Scientist: A loop tyrosine stands out at this site, offering a binder both its ring and its backbone. It belongs to our target, ribosomal protein S18-alanine N-acetyltransferase.

The target sequence is: MALNNVNLGYTREFTKRDLNQVMEIAESSFSEYYSNGLIMDLHKSWPQAFRVYVFGDRIIGFIVGSKVNSEEARVLLLAVDENYRGMGIGRLLLDEFLQLCLRENIISVRLEVRTDNDRAISFYKKLGFVITARMKAYYSDSSDAFTMWKVI

The starting minibinder, 64 residues long, is: MIINHYRYWLDPDSKNSVLVEIIKMYDEETGEYSAKPYFATRVKKLTESQKKKLEELKKKYGIK

Modelled complex:
């Protein structure tokens, strides 16, 4: 992205008022089902890691993660409204999550991604993640996942 | 809070199989474990065999 572009959006922590818009982005972005209860429980488990990108009064993207142990965290969901992809929003959200991880003395981050999602795989590779494993029939439609991992 | 995920198919040979995710949580401040089940499949009604499997999982993880 060119550095001279003006971006009027901003990031902040998720709040309960964002839930419906976050659920809409998740439904359009993932084949998996995520209940309202799950999303709220993920927020409660690590509130600072659940961030939204806001433009005007709209949520355009979000990230949510969790701690796997004292040294490892996981990106659980990262999604950007399809009409706003390619604008660096996903990278911004992920970079903020990684900075939070550094502040909390986390040394590695992992995630899962569909093996056929070349765009997401390329995105994570450019940000220093590497594929470490393939999990057969991981998703609800029996599709496979790659595990990707980064030392930070 | 530390979170770990475990995924289970309820009746994996069924056309209408259901995927359940057990989220096991550890609260570092209290030292307490807890667990909750979440459906990863949209479900309106479980079959009797699926209900039985779900109850087995709840028992395994101490879920009421």
């Amino acid at each position: 992205m060119a550095l001279n572009n003006v971006n009027l959006g901003y990031t902040r922590e998720f709040t309960k008022r964002d839930l419906n818009q976050v659920m809409e982005i998740a439904e359009s972005s993932f084949s998996e089902y995520y209940s309202n209860g799950l999303i709220m429980d993920l927020h409660k488990s690590w509130p600072q890691a659940f961030r939204v990108y806001v433009f005007g009064d709209r949520i355009i993207g979000f990230i949510v993660g969790s701690k796997v142990n004292s040294e490892e965290a996981r990106v659980l969901l990262l999604a950007v409204d399809e009409n706003y992809r390619g604008m660096g929003i996903g990278r911004l959200l992920l970079d903020e999550f990684l900075q939070l991880c550094l502040r909390e003395n986390i040394i590695s981050v992992r995630l899962e991604v569909r093996t056929d999602n070349d765009r997401a795989i390329s995105f994570y590779k450019k940000l220093g993640f590497v594929i470490t494993a393939r999990m057969k029939a991981y998703y609800s439609d029996s599709s496979d996942a790659f595990t990707m991992w980064k030392v930070i | 809070m530390i979170i770990n995920h475990y995924r289970y198919w309820l009746d994996p040979d069924s056309k209408n199989s259901v995927l359940v995710e057990i989220i096991k949580m550890y609260d570092e401040e209290t030292g307490e474990y807890s667990a909750k089940p979440y459906f990863a499949t949209r479900v309106k009604k479980l079959t009797e065999s699926q209900k039985k499997k779900l109850e087995e999982l709840k028992k395994k993880y101490g879920i009421k």

How do they fit together?

Colleague: Every structure and outcome here is computed, and none is measured. That tyrosine, Tyr138, meets the binder's Arg7, on a first strand that also pairs with the backbone of target Lys67. The binder's third strand faces the target helix carrying Leu38 and Asp41, and the following loop meets target Tyr33.

Scientist: Is predicted binding preserved, improved or reduced by the binder swap Arg7Gln?

Colleague: Greatly reduced. Arginine forms a salt bridge with target Glu32, rests against Tyr138 and hydrogen-bonds to its backbone. With glutamine, no reliable binding arrangement emerges, perhaps because the shorter, neutral side chain cannot engage that loop as well. The starting design remains the parent sequence, on which the next swap is made.

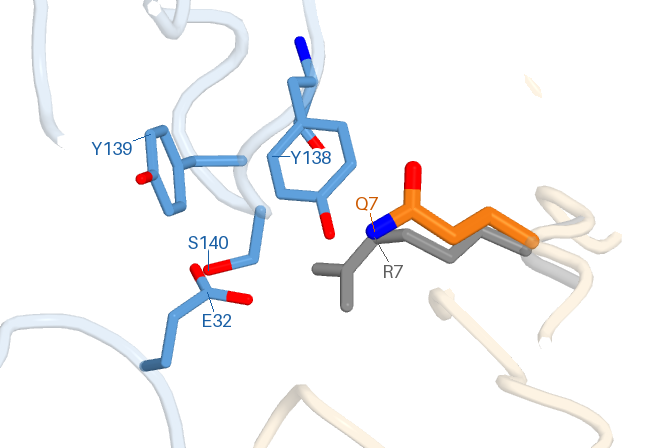
Arg7Gln is overlaid on the parent pose near target Glu32 and Tyr138, with the old side chain gray, the new one orange and target residues blue. Here and below, any dashes link polar atoms that lie close in one sampled model; a bond that most other predictions lack is treated as absent in the text.

Scientist: Suppose Tyr38Trp is present. Is a poorer binder predicted?

Colleague: Yes, a much poorer one. On the binder's third strand, Tyr38 lies against target Leu38 and hydrogen-bonds to Asp41. Tryptophan is bulkier and lacks the hydroxyl, either of which may explain why the variant cannot be placed with confidence.

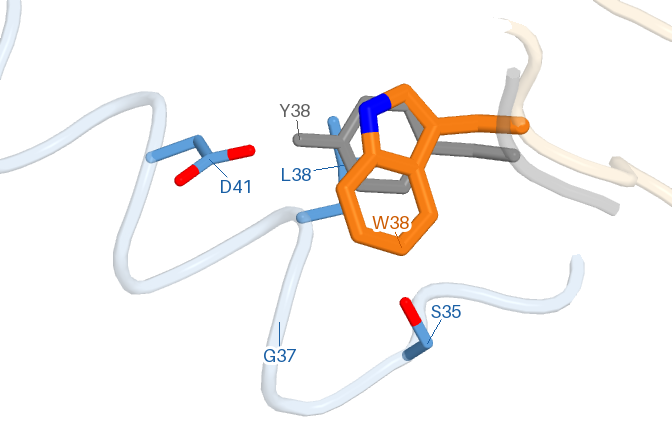
Tyr38Trp is shown beside target Leu38 and Asp41.

Scientist: Would combining Asn4Glu, Pro37Leu, Phe39Tyr and Ala40Gly improve our hit?

Colleague: No, it's a predicted setback. Binder strand positions 4, 37 and 39 have little or no target contact before or after, and loop residue Gly40 keeps the backbone hydrogen bond to target Tyr33. Binder His5 loses target Leu76, yet binder Trp9 and Lys36 gain contacts. The contacts neither explain the loss clearly nor single out a swap.

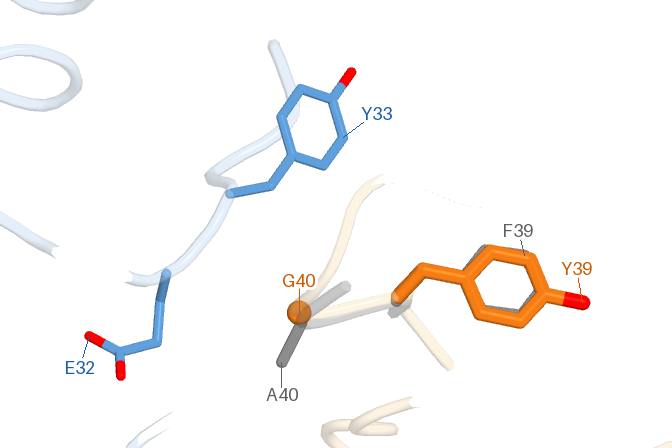
Ala40Gly and Phe39Tyr are shown with target Glu32 and Tyr33.

Scientist: What happens to predicted binding with Ile3Val, Leu19Lys, Tyr38Thr and Phe39Met?

Colleague: It drops sharply, and no convincing complex forms. In the parent, these strand residues reach across the site: Ile3 meets target Ser45 and Ser66, Leu19 meets Ser140, Tyr38 meets Leu38 and Asp41, and Phe39 grazes Tyr33. Threonine is probably too short to do the tyrosine's job, but any of the swaps could contribute.

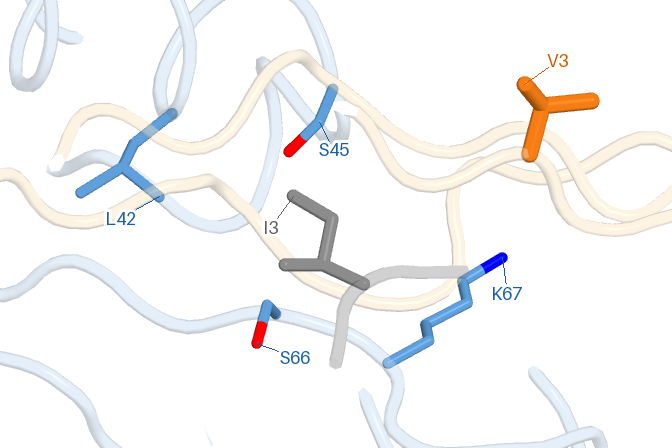
Ile3Val is overlaid on the parent pose near target Ser45, Ser66 and Lys67.

Scientist: Suppose the binder carries Arg7Tyr. Do we expect it to bind more poorly?

Colleague: Yes, far more poorly, with no dependable placement. An aromatic ring might seem a natural partner for target Tyr138, but it apparently cannot replace arginine's flexible reach and its charged, hydrogen-bond-donating tip.

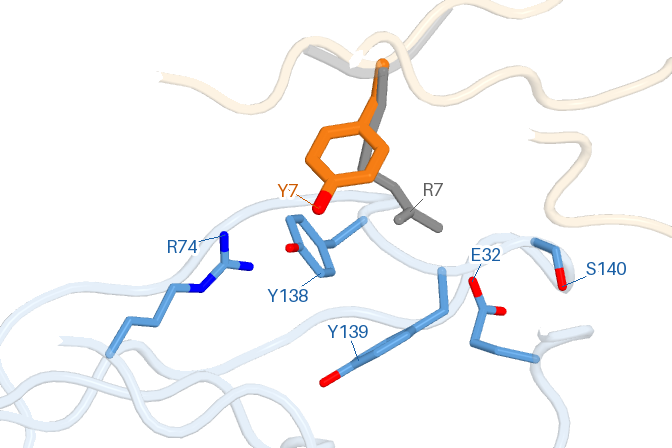
Arg7Tyr is overlaid on the parent pose near target Glu32, Arg74 and Tyr138.

Scientist: Would a variant with His5Asp, Arg7Trp, Tyr38Ser and Ala40His improve on the parent sequence?

Colleague: No, the prediction is a large setback with no trustworthy complex. Binder His5, on the first strand, normally lies against target Arg74 and Leu76. Aspartate might suit the arginine but offers little to the leucine. Binder Arg7 and Tyr38 disappear too, and loop position 40 grows beside target Tyr33, so the causes cannot be separated.

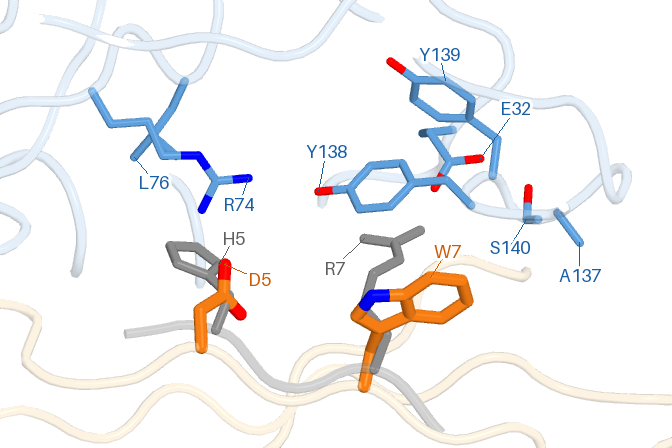
Arg7Trp and His5Asp are overlaid on the parent pose near target Glu32, Arg74, Leu76 and Tyr138.

Scientist: Does Thr41Tyr preserve, improve or reduce modelled binding?

Colleague: It reduces it greatly. This binder loop threonine only brushes target Tyr33 and Ser140, yet with tyrosine the binder finds no clear seat. There may be too little room for a ring between those target loops.

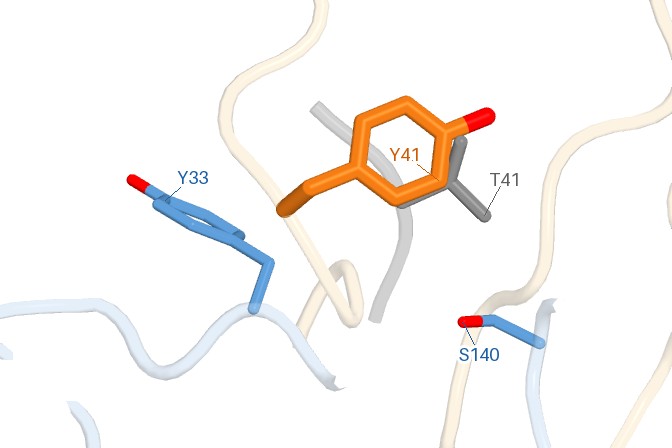
Thr41Tyr is overlaid on the parent pose near target Tyr33 and Ser140.

Scientist: Suppose a round brings Arg7Lys, Trp9Phe, Lys36Gln and Thr41Leu together. Is the binder predicted to be poorer?

Colleague: Yes, much poorer, and its position becomes uncertain. Lysine keeps the charge without arginine's flat tip, and phenylalanine shrinks the first-strand ring lying against target Ser140. Gln36 cannot make the third strand's salt bridge to target Asp41, and Leu41 enlarges the loop side chain. Any of these could matter.

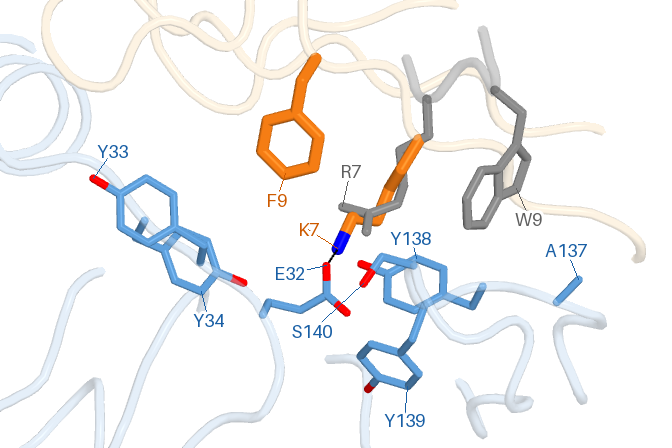
Arg7Lys and Trp9Phe are shown with target Glu32, Tyr138, Tyr139 and Ser140.

Scientist: Would trading the parent sequence for Ser14Pro improve our hit?

Colleague: Yes, it's a predicted improvement. The binder's loop serine has no lasting target contact, whereas proline lightly meets target Ala137 and Ser142. Binder Trp9 now hydrogen-bonds to the Ala137 backbone and lies against Tyr139, and the backbone of binder Ala40 bonds to target Ser140. Proline restricts backbone motion, so it may hold the loop in a helpful shape. Ser14Pro joins the parent sequence.

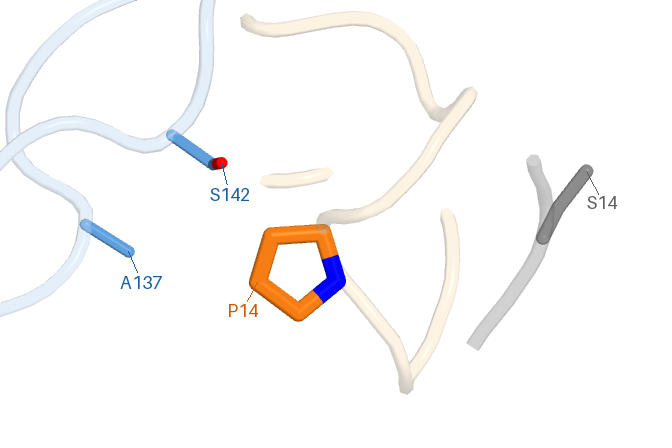
Ser14Pro is shown near target Ala137 and Ser142, with the old binder overlaid on the new pose.

Scientist: Is predicted binding preserved, improved or reduced following Met1Glu?

Colleague: Greatly reduced. The binder's terminal methionine rests on target Ser45, and their backbones share a hydrogen bond. Glutamate keeps neither contact, and the binder shifts: its Ile2 leaves target Asn69, and its Ile3 loses Ser45 and the backbone pairing with Lys67. A charged side chain here seems to loosen the start of the strand.

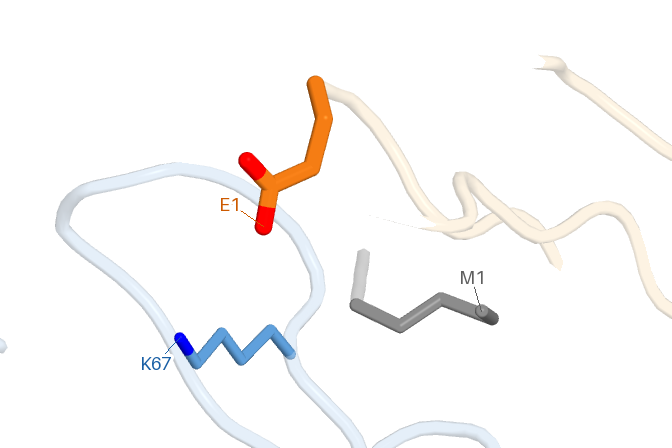
Met1Glu is shown near target Lys67, with the old binder overlaid on the new pose.

Scientist: Suppose we have Arg7Glu. Is weaker binding expected?

Colleague: Yes, far weaker, with no credible pose. The swap removes the arginine that engages target Tyr138 and would put a negative charge near target Glu32, where repulsion is likely. Neutral replacements also fare badly, so repulsion is probably only part of it.

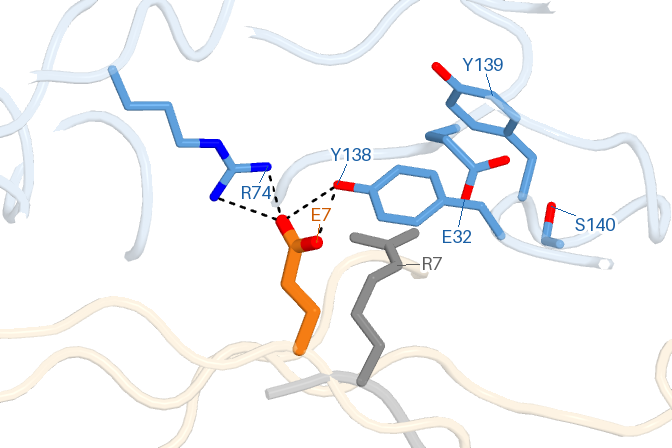
Arg7Glu is shown with target Glu32, Arg74 and Tyr138.

Scientist: Would Met1Tyr, Lys36Arg, Tyr38Met and Thr41Phe together give us a better hit?

Colleague: No, a large predicted setback, with the complex unresolved. Binder Arg36 could in principle still pair with target Asp41, but Met38 lacks the hydroxyl that bonds to it. The new rings might also crowd target Ser45 and Tyr33. This round doesn't show which change matters most.

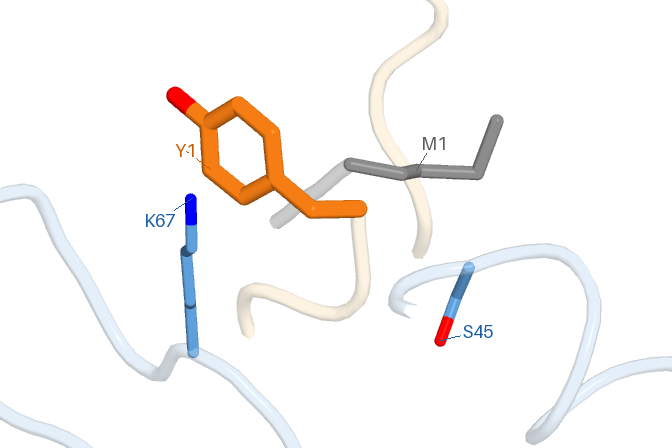
Met1Tyr is overlaid on the parent pose near target Ser45 and Lys67.

Scientist: How does computed binding respond to Pro14Trp?

Colleague: It falls steeply. Proline only skims target Ala137 and Ser142, yet the tryptophan variant has no reliable fit. The original serine is tolerated here, so losing proline's rigidity is unlikely to be the whole cause. The large ring may obstruct the loop's approach.

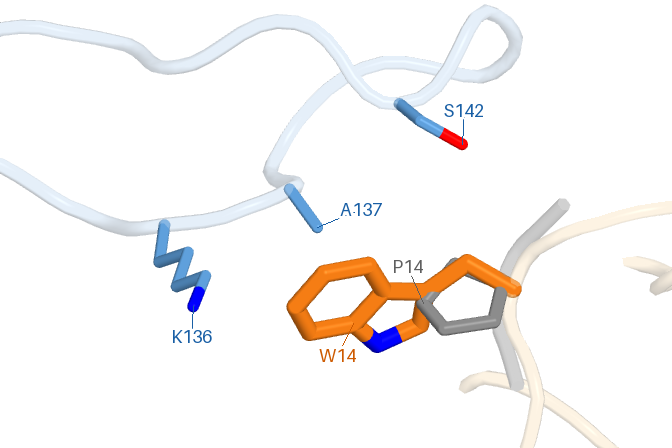
Pro14Trp is shown with target Lys136, Ala137 and Ser142.

Scientist: Suppose Ile3Ser is present. Does the binder become poorer?

Colleague: No, it's predicted to be better. Serine gives up isoleucine's packing against target Ser45 and Ser66 but retains the backbone bond to Lys67. Meanwhile, binder Met25 settles against target Ser45, and binder Tyr38 against Asp41. A smaller side chain may let the sheet sit closer to that helix. Ser3 is carried forward with Pro14.

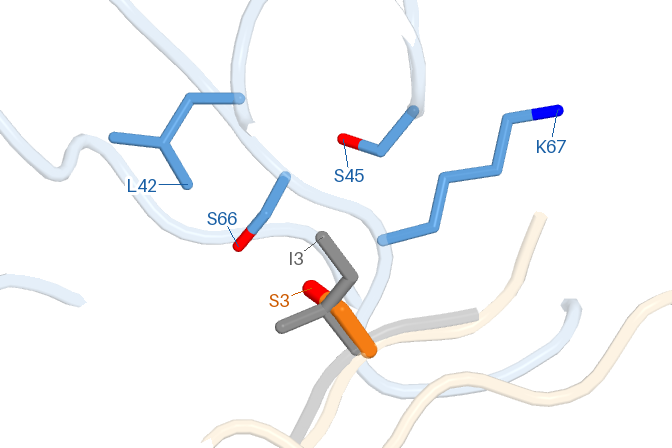
Ile3Ser is shown with target Leu42, Ser45, Ser66 and Lys67.

Scientist: Would adding Ala40Leu to the parent sequence improve our hit?

Colleague: No, it's predicted to be a lateral change. Leucine keeps the backbone bond to target Tyr33 and adds packing against Glu32 and Tyr34, but loses the bond to Ser140. Elsewhere, binder Tyr26 and Tyr33 pick up target Lys67 and Ser70, respectively, while binder Arg7 comes close to the like-charged target Arg74. Gains and costs may cancel, and the parent sequence stays.

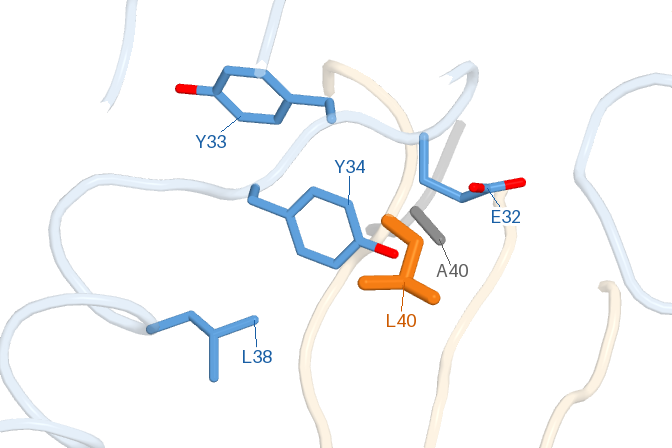
Ala40Leu is shown with target Glu32, Tyr33 and Tyr34.

Scientist: Is modelled binding preserved, improved or reduced with Arg7Trp, Lys36Ile, Phe39Met and Arg42Gly?

Colleague: Greatly reduced, and the binder sits differently. The salt bridges from binder Lys36 to target Asp41 and from binder Arg42 to target Glu27 are gone. Binder Trp7 lies against target Leu38, Arg74 and Leu76 instead of Tyr138, while Met39 and Gly42 move to target Val68 and Asn69. The lost charges may collectively help orient the binder.

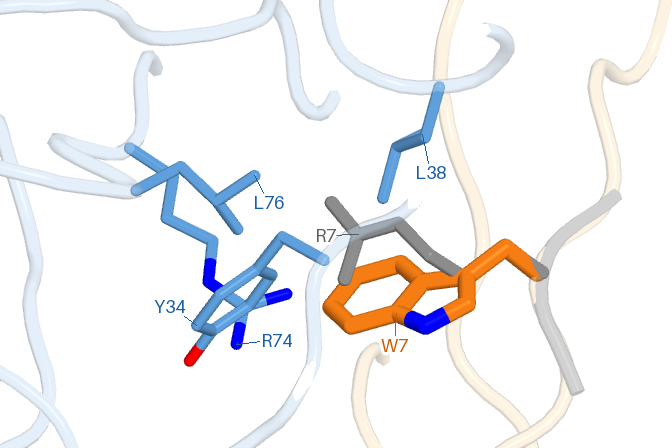
Arg7Trp is shown near target Leu38, Arg74 and Leu76, with the old binder overlaid on the new pose.

Scientist: Suppose Ser3Val, Asn4Gln, His5Met and Ala40Leu come together. Is that a poorer binder?

Colleague: No, a better one in the predictions. Binder Val3 restores packing against target Ser66 and keeps the Lys67 backbone bond. Gln4, like asparagine, just grazes target Val68. Met5 gives target Leu76 a nonpolar partner and drops histidine's contact with Arg74. Leu40 keeps its bond to target Tyr33, loses the one to Ser140 and rests against Glu32.

Binder Arg7 loses its salt bridge to Glu32, which suggests that its hold on Tyr138 is the more important role. Ala40Leu alone changes little, and no single swap can take the credit. All four enter the parent sequence.

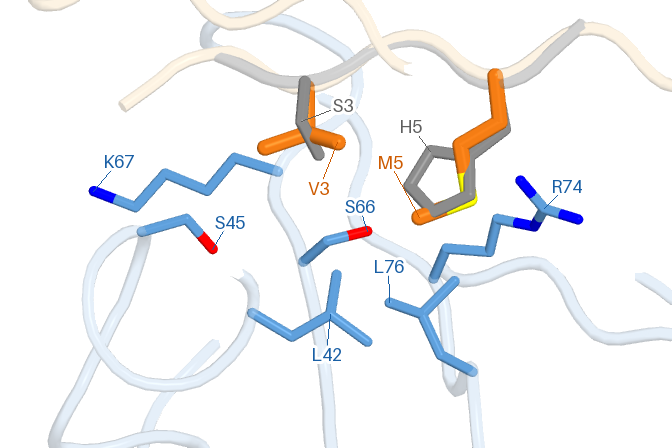
His5Met and Ser3Val are shown with target Ser66, Lys67, Arg74 and Leu76.

Scientist: Would moving to Lys60Glu improve our hit?

Colleague: No, predicted binding is about the same. Position 60 is on the binder's helix, and neither side chain keeps contact with the target, which probably explains why reversing the charge matters little. The parent keeps lysine.

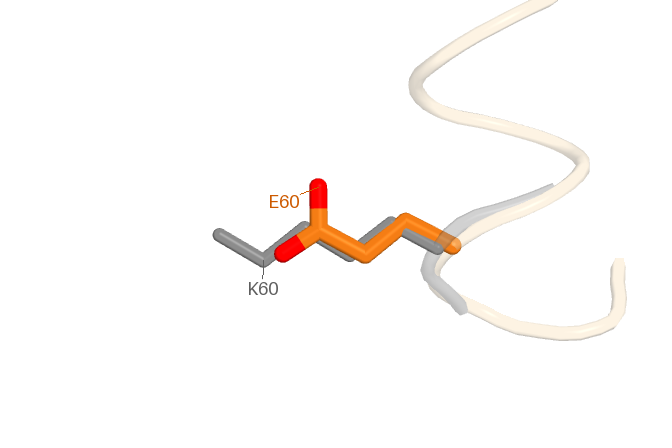
Lys60Glu is shown with no target residue close enough to draw.

Scientist: Which design is best overall?

Colleague: The one carrying Ile3Val, Asn4Gln, His5Met, Ser14Pro and Ala40Leu relative to the start. Its predicted binding is far better than the starting design's, and its interface is modelled with confidence.

Its sequence is: MIVQMYRYWLDPDPKNSVLVEIIKMYDEETGEYSAKPYFLTRVKKLTESQKKKLEELKKKYGIK

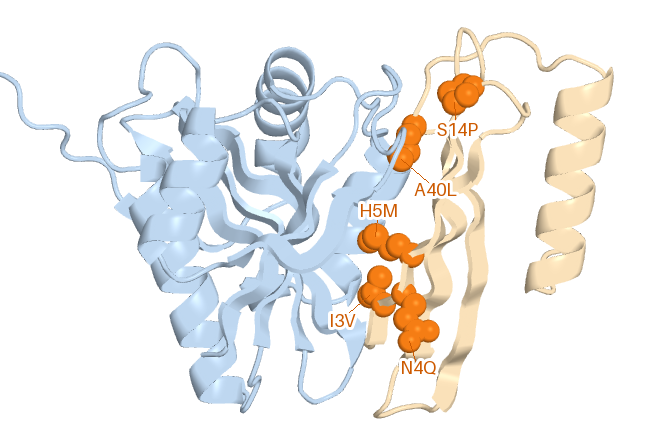
The whole final complex shows the target in pale blue, the binder in pale orange and the side chains that differ from the start as orange spheres.

Scientist: So what does this target want from a binder?

Colleague: At the target's loop from Ala137 to Ser142, the predictions favor binder Arg7 against Tyr138 and a compact proline at 14. At the target's helices, they favor Tyr38 bonding to Asp41 and Met1 lying against Lys44 and Ser45. The best design also keeps nonpolar Trp9 and Leu19 against target Tyr139 and Ser140, and positive Lys36 and Arg42 opposite target Asp41 and Glu27, though those positions change only in combinations.

Backbone bonds tie binder position 3 to target Lys67 and position 40 to target Tyr33. Serine or valine can serve at 3, alanine or leucine at 40, and methionine at 5 fits beside target Leu76 as part of a group of swaps.

The predictions argue against replacing binder Arg7 or Tyr38, putting glutamate at position 1, or adding large rings at 14 and 41, where light contact need not mean spare room.